Q: The target is levodione reductase from Bacillaceae, with the sequence: MGAFFGLKYVLKQMKEQNSGAVVNTASNGGLLGAPGMSAYVASKHAVIGLNKTAALEMAEYNVRVNAVAPSGVDTAMMKSIEKNAMGENAGEARKQFEASVPLNRYATAEEIADLMLFLSSEKASFISGSYYRIDGAQGATSV

The starting minibinder is: MRYRATVARRDGRRLATADSDDDGVITVEDLDLAPDDRPALVVLALDDPFELPRLVIRPGGADLAEQLRAAGLRAVEVTPTRLTVEVLN

Predicted structure:
Amino acid sequence: MGAFFGLKYVLKQMKEQNSGAVVNTASNGGLLGAPGMSAYVASKHAVIGLNKTAALEMAEYNVRVNAVAPSGVDTAMMKSIEKNAMGENAGEARKQFEASVPLNRYATAEEIADLMLFLSSEKASFISGSYYRIDGAQGATSV
Amino acid sequence: MRYRATVARRDGRRLATADSDDDGVITVEDLDLAPDDRPALVVLALDDPFELPRLVIRPGGADLAEQLRAAGLRAVEVTPTRLTVEVLN
Repeated sequence: MGAFFGLKYVLKQMKEQNSGAVVNTASNGGLLGAPGMSAYVASKHAVIGLNKTAALEMAEYNVRVNAVAPSGVDTAMMKSIEKNAMGENAGEARKQFEASVPLNRYATAEEIADLMLFLSSEKASFISGSYYRIDGAQGATSV
Repeated sequence: MRYRATVARRDGRRLATADSDDDGVITVEDLDLAPDDRPALVVLALDDPFELPRLVIRPGGADLAEQLRAAGLRAVEVTPTRLTVEVLN
């Protein structure tokens, strides 16, 4: 409930300051489809759309807006995958999902945080309106 | 759930890191922030690799408590040298 209202509030403050940077959390689910994941996919596609629009609207105020797009799994989705595998197969289902990532693992939270910090910093001063896969090449086989 | 907070300057330099207590309260100390510095705060879960980090970029002059809340954090204490937040679920 608060995610969209929170973003609008933060952008208003940065607009008044004529400065700022925002990093949204998208997902490969914001770029690709996934059977059985329609609500998640819809919400993450919305994040990508909002990211682009906010970047365009805020550019005159020197506010940059970008997103990170990790592998399309969050805590709730992983719990659902393990539950549907009926316990004794949960470890195998998780291993198969990880094996679909070319680097054979999910990113750590610290790896994702490092990218977010870079995008928020002055070192990314000309980066806006973009999204950055951080997914071990999982999405590299798509358009 | 254990959490780690990192504070970084606008130029990307990391100033401080602190881990939470058992209640998800994190105190970051020894901050050396200039008045116009606009640091970033990132909070990450140490025990759940699928929980995404929470990022707050302070836009200066803004209501910091509301910015923290939008990222799922509650301000407990904010001074020029110390920041204490609680992670909300």

All structures and binding outcomes discussed here are computed predictions, not measurements.

What does Glu51→Leu + Leu55→Met do to the binder?

A: This variant is expected to be a much weaker binder than the start, which remains the incumbent, or best design so far. Strand residue Leu55 rests against the target's Val23 and Met116, while loop residue Glu51 only grazes the target. Methionine may fit that hydrophobic patch less well, but the variant has no reliable bound structure to check this against.

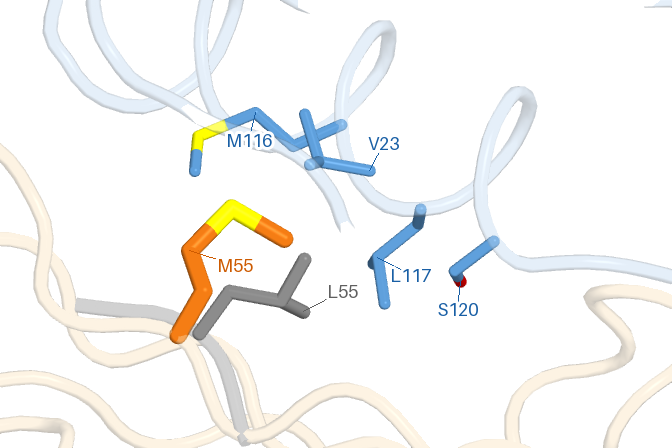
Leu55→Met is overlaid on the earlier pose near target Val23 and Met116, with the old side chain gray, the new one orange and target residues blue. Throughout, dashed lines are the polar contacts of just the one model drawn; a bond that most other predictions lack is treated as absent in the text.

Q: How about Val42→Ile + Leu44→Phe + Ala45→Ser + Phe50→Val?

A: It outperforms the start in silico and becomes the incumbent. On a binder strand, Ile42 keeps target Ala113 and Leu117 and adds Met116, while Phe44 keeps target Ala109 and Glu110 and adds Ala113. Ser45 stays peripheral. In the following loop, Val50 gives up much of phenylalanine's packing but forms backbone hydrogen bonds with target Thr75, which binder Asp48 releases. Binder Pro49 gains target Tyr106. Larger hydrophobic groups plausibly cover the target helix's small alanines better, though no mutation is isolated.

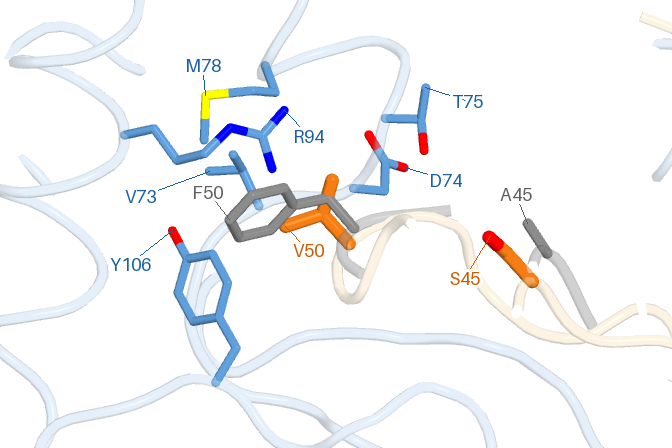
Phe50→Val and Ala45→Ser are shown with target Thr75, Met78 and Tyr106.

Q: What follows from Arg14→Tyr + Arg38→Asn + Val50→Tyr?

A: The set is predicted to diminish binding sharply. In the incumbent's loops, Arg14 forms a salt bridge with target Asp114, Arg38 hydrogen-bonds to target Gln17, and Val50 lies against target Tyr106. No dependable complex emerges, perhaps because Tyr14 lacks the charge and Asn38 the reach of arginine.

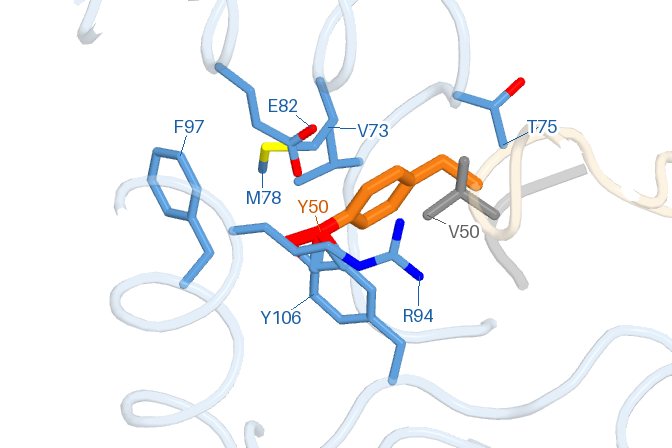
Val50→Tyr appears among target Thr75, Met78, Arg94 and Tyr106.

Q: And Phe44→Asn + Pro53→Val + Glu66→Asn?

A: This underperforms badly in silico, with no convincing placement on the target. Phe44 and loop residue Pro53 cover the target helix around Ala113, and Glu66, on the binder's helix, leans on target Tyr9. A polar Asn44 would shrink the hydrophobic cover, and losing proline may loosen the loop.

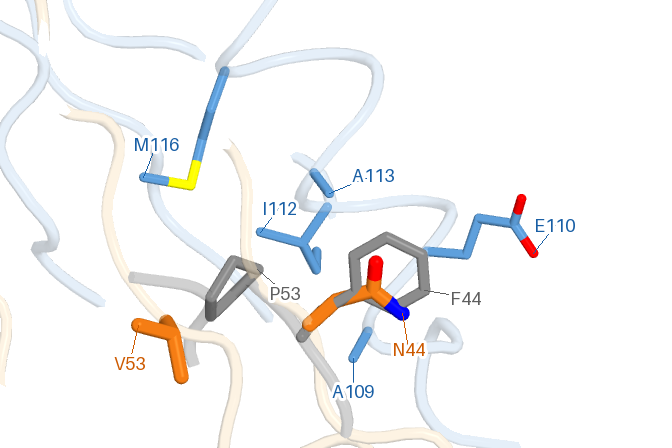
Pro53→Val and Phe44→Asn are laid onto the earlier pose beside target Ala109, Ile112, Ala113 and Met116.

Q: How does Ala8→Thr + Arg14→Asp + Ile42→Tyr + Pro49→Ala fare?

A: It is computed to be highly unfavorable, and its binding mode is unresolved. Asp14 would face target Asp114 with a like charge, and tyrosine may be too bulky where Ile42 meets target Ala113, Met116 and Leu117. Pro49's contact with target Tyr106 is also at risk, whereas Ala8 contributes little contact.

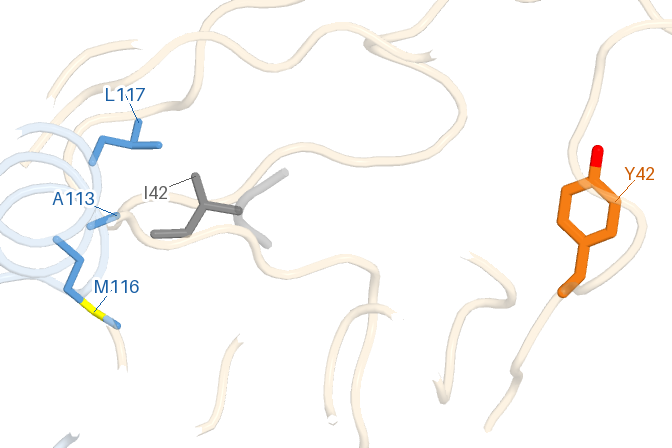
Ile42→Tyr is superimposed on the earlier pose with target Ala113, Met116 and Leu117.

Q: What about Arg10→Gln + Gly12→Thr?

A: A far weaker binder is expected. Loop residue Arg10 holds target Glu122 through a salt bridge, packing and a backbone hydrogen bond, while Gly12 skims target Ser121. Glutamine cannot supply the charge, and threonine may strain a turn suited to glycine. Either could explain why no clear pose appears.

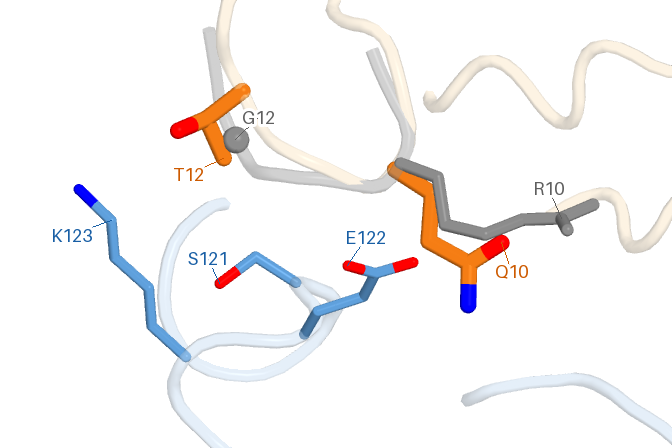
Arg10→Gln and Gly12→Thr are drawn with target Ser121, Glu122 and Lys123.

Q: What is the effect of Phe44→Leu + Gly60→His + Asp63→Phe?

A: The variant underperforms the incumbent in silico. Leu44 retains target Ala109 and Glu110 but loses Ala113. In the loop before the binder's helix, His60 gains packing against target Gln17, while Phe63 gives up aspartate's hydrogen bond to target Tyr9. Binder Arg38 also loses its hydrogen bond to Gln17. This fits a preference for phenylalanine at 44 without proving it.

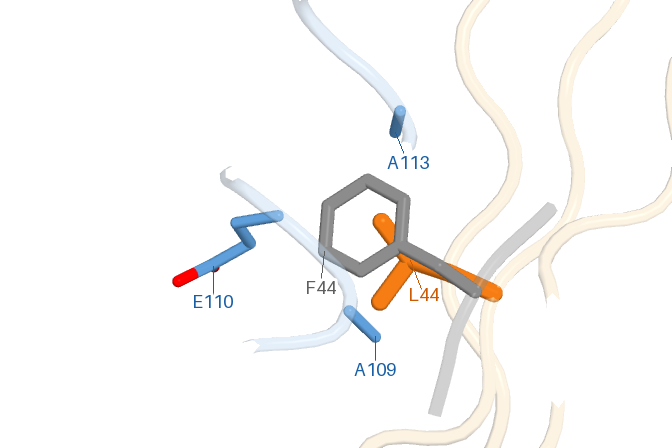
Phe44→Leu is shown against target Ala109, Glu110 and Ala113.

Q: And Asp30→Asn + Asp48→Glu?

A: The pair is predicted to diminish binding greatly, leaving no trustworthy pose. Both sit in binder loops: Asp30 has no lasting target contact, and Asp48 forms a salt bridge with target Arg94. Glutamate is longer but keeps the charge, so the contacts do not explain so large a loss.

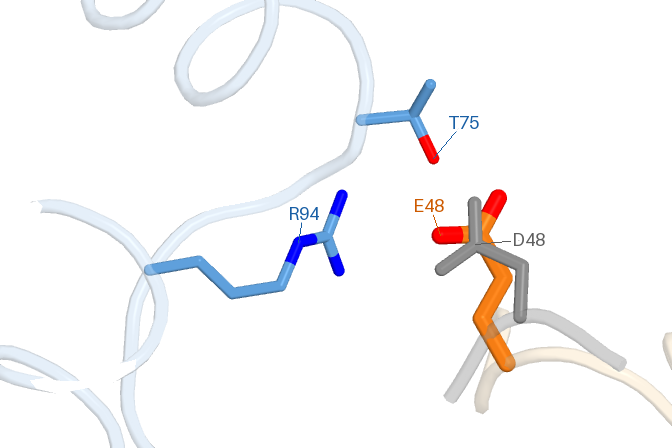
Asp48→Glu is overlaid on the earlier pose near target Thr75 and Arg94.

Q: What happens with Arg10→Val + Asp11→Leu + Leu52→Ala + Arg58→Glu?

A: This is computed to be strongly unfavorable. Val10 cannot pair with the charge of target Glu122, and alanine probably falls short of target Thr25 and Asp74, which loop residue Leu52 reaches. Asp11 and Arg58 have little or no target contact. Without a reliable complex, the causes remain inferences.

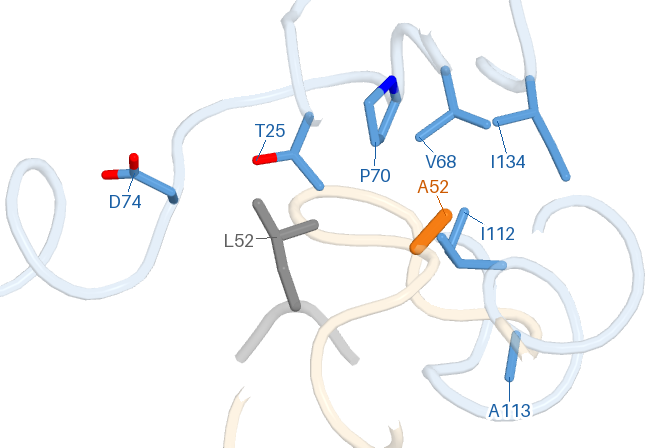
Leu52→Ala is placed on the earlier pose among target Thr25, Pro70 and Asp74.

Q: How does Arg14→Ala + Pro53→Arg + Gln67→Asp compare?

A: It is expected to be a much weaker binder and finds no settled position. Ala14 cannot keep the salt bridge to target Asp114. Arg53 would push a long, charged side chain into the hydrophobic patch of target Ile112, Ala113 and Met116, where proline sits compactly. Gln67 merely brushes target Tyr9.

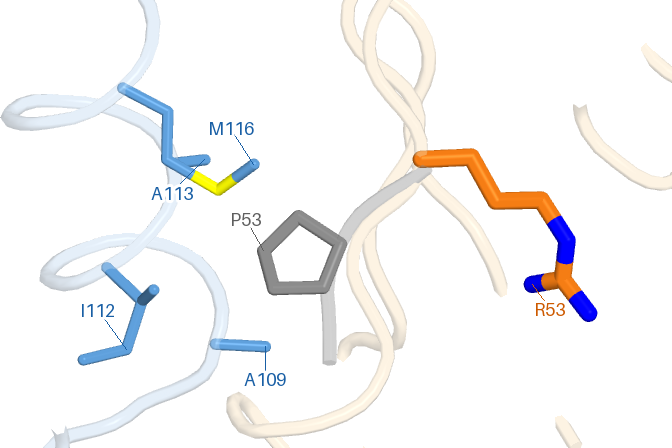
Pro53→Arg is laid onto the earlier pose with target Ile112, Ala113 and Met116.

Q: What of Asp11→Asn + Ser45→Asp + Val50→Thr + Glu66→Arg?

A: In silico it underperforms by a wide margin, with no credible docking. Thr50 would put a hydroxyl where valine meets target Tyr106, and Arg66 reverses the charge beside target Tyr9. Asp11 and Ser45 hardly touch the target, though a new charge at 45, near target Ala109, could be costly.

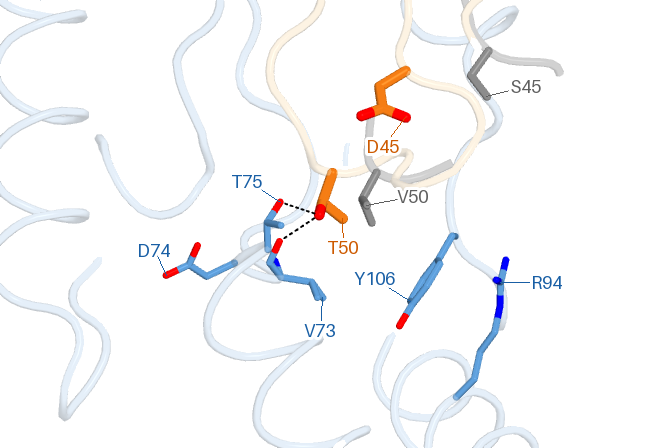
Val50→Thr and Ser45→Asp appear with target Asp74, Thr75 and Tyr106.

Q: And Thr6→Ala + Arg10→Leu + Asp48→Arg + Leu52→His?

A: These mutations are predicted to diminish binding severely, and the pose is uncertain. Leu10 forfeits the salt bridge to target Glu122, Arg48 would likely repel target Arg94, and His52 puts a polar ring where leucine meets target Thr25. Thr6 is only marginally in contact with target Leu117.

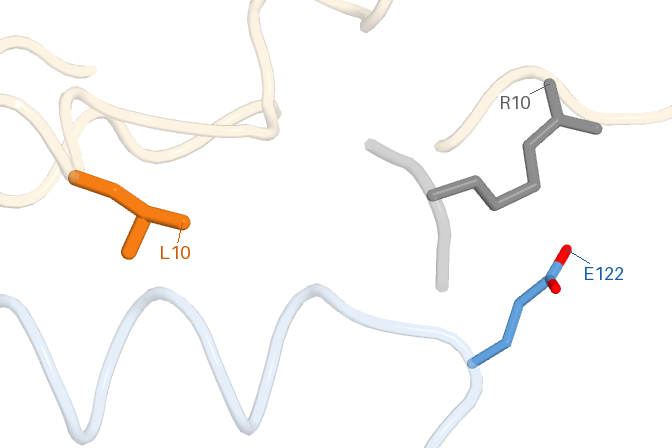
Arg10→Leu is superimposed on the earlier pose beside target Glu122.

Q: What does Phe44→Gly + Leu52→Ser give?

A: The result is computed to be very unfavorable, with no well-defined complex. Glycine removes the ring covering target Ala109, Glu110 and Ala113 and may destabilize the binder's strand. Serine offers little to pack against target Thr25 and Asp74. Lost hydrophobic bulk is a likely cause.

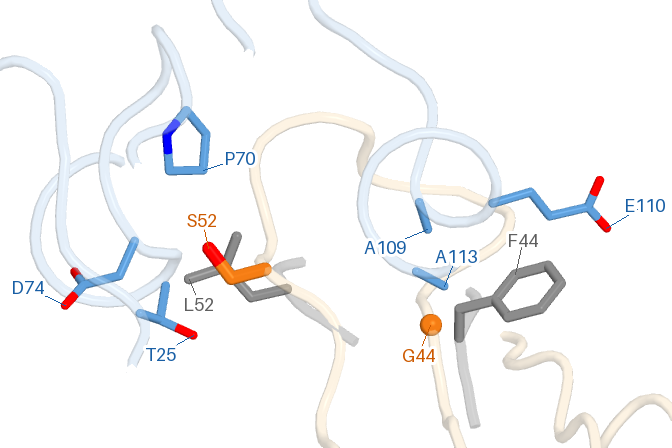
Leu52→Ser and Phe44→Gly are drawn with target Thr25, Asp74, Ala109 and Ala113.

Q: How about Thr6→Ile + Ile57→Val?

A: This variant is expected to be a stronger binder and becomes the incumbent. On the binder's first strand, Ile6 packs against target Leu117, plausibly extending the hydrophobic interface. The smaller Val57, also on a strand, keeps target Met14 but releases Ala21 and Ser120. Nearby, binder Pro59 and Ala62 gain target Gln17 and Gln13 respectively, while binder Arg38 and Asp63 lose hydrogen bonds. Either mutation could account for the gain.

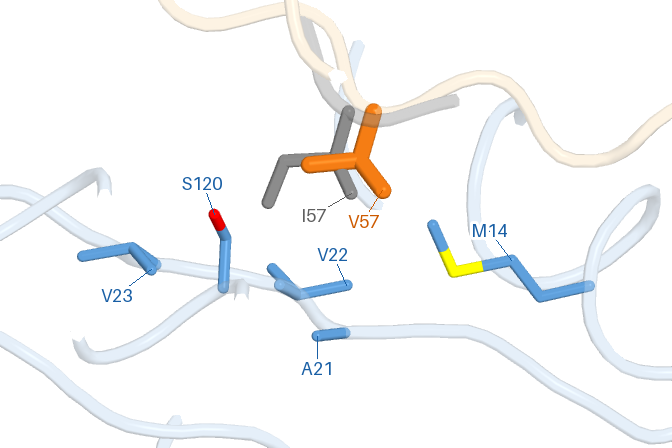
Ile57→Val is shown with target Met14, Ala21 and Ser120.

Q: What comes of Asp30→Asn + Gln67→Val?

A: Predicted binding is about the same, so the incumbent stays. Position 30 still has no stable target contact. Helix residue Val67 picks up target Val10, but binder Pro59 loses target Gln17, and these changes may offset each other.

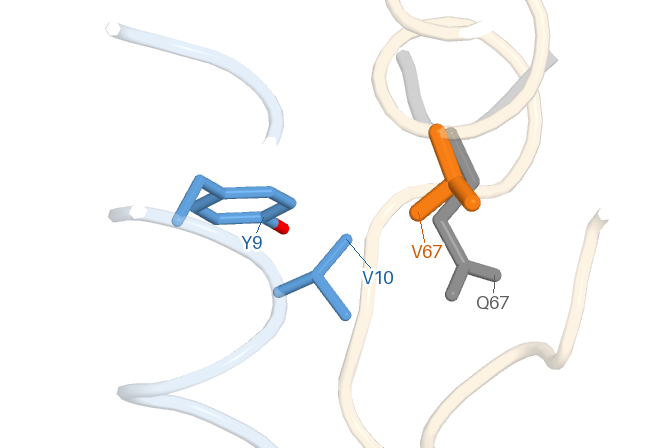
Gln67→Val appears beside target Tyr9 and Val10.

Q: And Asp63→Glu + Glu66→Lys?

A: The pair is computed to be roughly neutral and is not carried forward. Glu63 stays at the fringe, and Lys66 rests on target Tyr9 as glutamate does, suggesting that this contact needs no particular charge. Binder Val50 gains a backbone hydrogen bond with target Thr75, while binder Val57, Gly60 and Ala62 lose contacts.

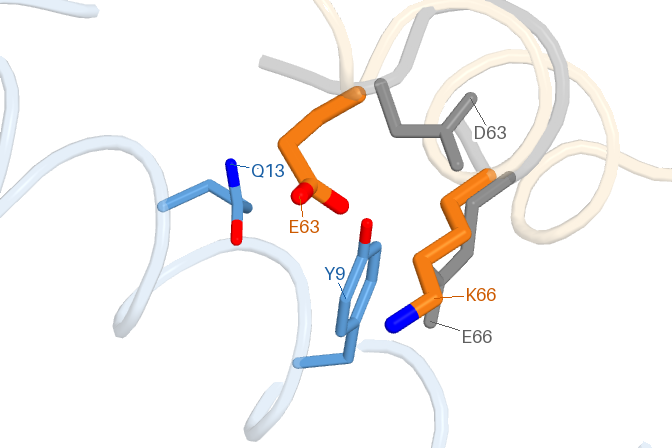
Asp63→Glu and Glu66→Lys are drawn with target Tyr9 and Gln13.

Q: What about Asp63→Ala + Glu66→Asp?

A: It performs about level with the incumbent in silico and is also left behind. Asp66 adds a hydrogen bond to target Tyr9, but some packing on target Gln13 and Met14 disappears. Ala63 remains peripheral, so the acid there seems dispensable in this design.

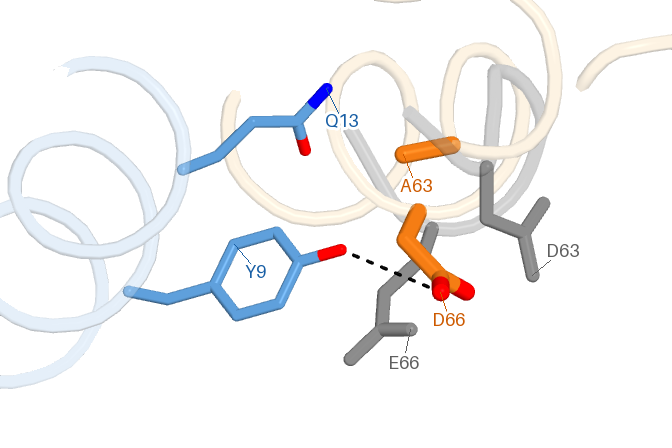
Glu66→Asp and Asp63→Ala are shown near target Tyr9 and Gln13.

Q: How does Asp30→Asn + Asp48→Glu + Pro59→Thr fare?

A: The combination is predicted to boost binding and becomes the incumbent. Asp48 by now only grazes target Arg94, and the longer Glu48 forms a salt bridge with it. Loop residue Thr59 keeps target Gln13 and trades Gln17 for Met14, while Asn30 makes no steady contact. The first two mutations are computed to be very unfavorable on the earlier incumbent, so their effect apparently depends on Thr59, on the Ile6 and Val57 background, or on both.

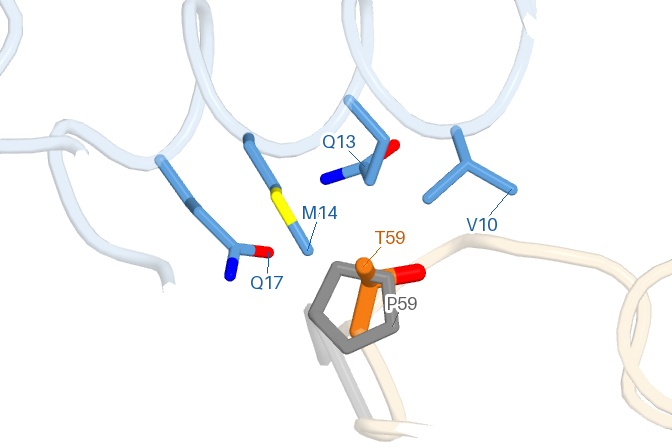
Pro59→Thr appears with target Gln13, Met14 and Gln17.

Q: Which design is best overall?

A: That variant, which is expected to be a far stronger binder than the start and has a confidently modelled interface. It carries Thr6→Ile + Asp30→Asn + Val42→Ile + Leu44→Phe + Ala45→Ser + Asp48→Glu + Phe50→Val + Ile57→Val + Pro59→Thr.

Its sequence is: MRYRAIVARRDGRRLATADSDDDGVITVENLDLAPDDRPALIVFSLDEPVELPRLVVRTGGADLAEQLRAAGLRAVEVTPTRLTVEVLN

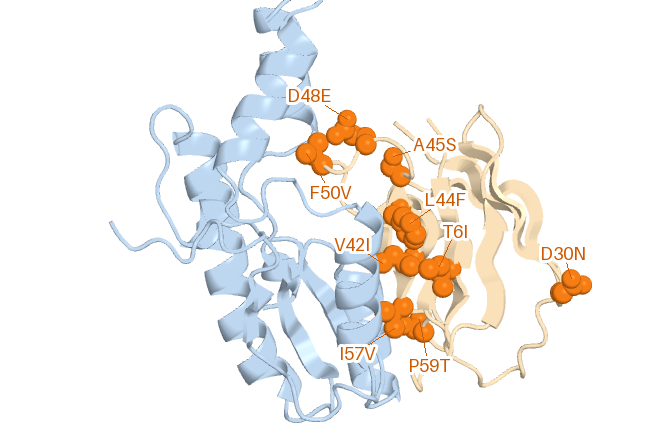
The whole final complex shows the target in pale blue and the binder in pale orange, with side chains that differ from the start as orange spheres.

Q: What does this target want from a binder?

A: The predictions favor hydrophobic cover over the target helix from Ala109 to Leu117, supplied by binder Ile6, Ile42, aromatic Phe44 and compact Pro53. Aliphatic binder residues extend that surface: Val50 on target Tyr106, Leu52 on Thr25, Leu55 on Val23 and Met116, and Val57 on Met14.

Around it they favor complementary charges, with binder Arg4, Arg10 and Arg14 facing target Glu110, Glu122 and Asp114. An acid at binder position 48 meets target Arg94, though its preferred length seems to depend on context. Binder positions 63, 66 and 67 tolerate some variation.

They disfavor variants that remove or reverse salt bridges, put small or polar residues at binder positions 44 and 52, or crowd positions 42 and 53. Since every variant combines mutations, these preferences are firmer as a pattern than for any single residue.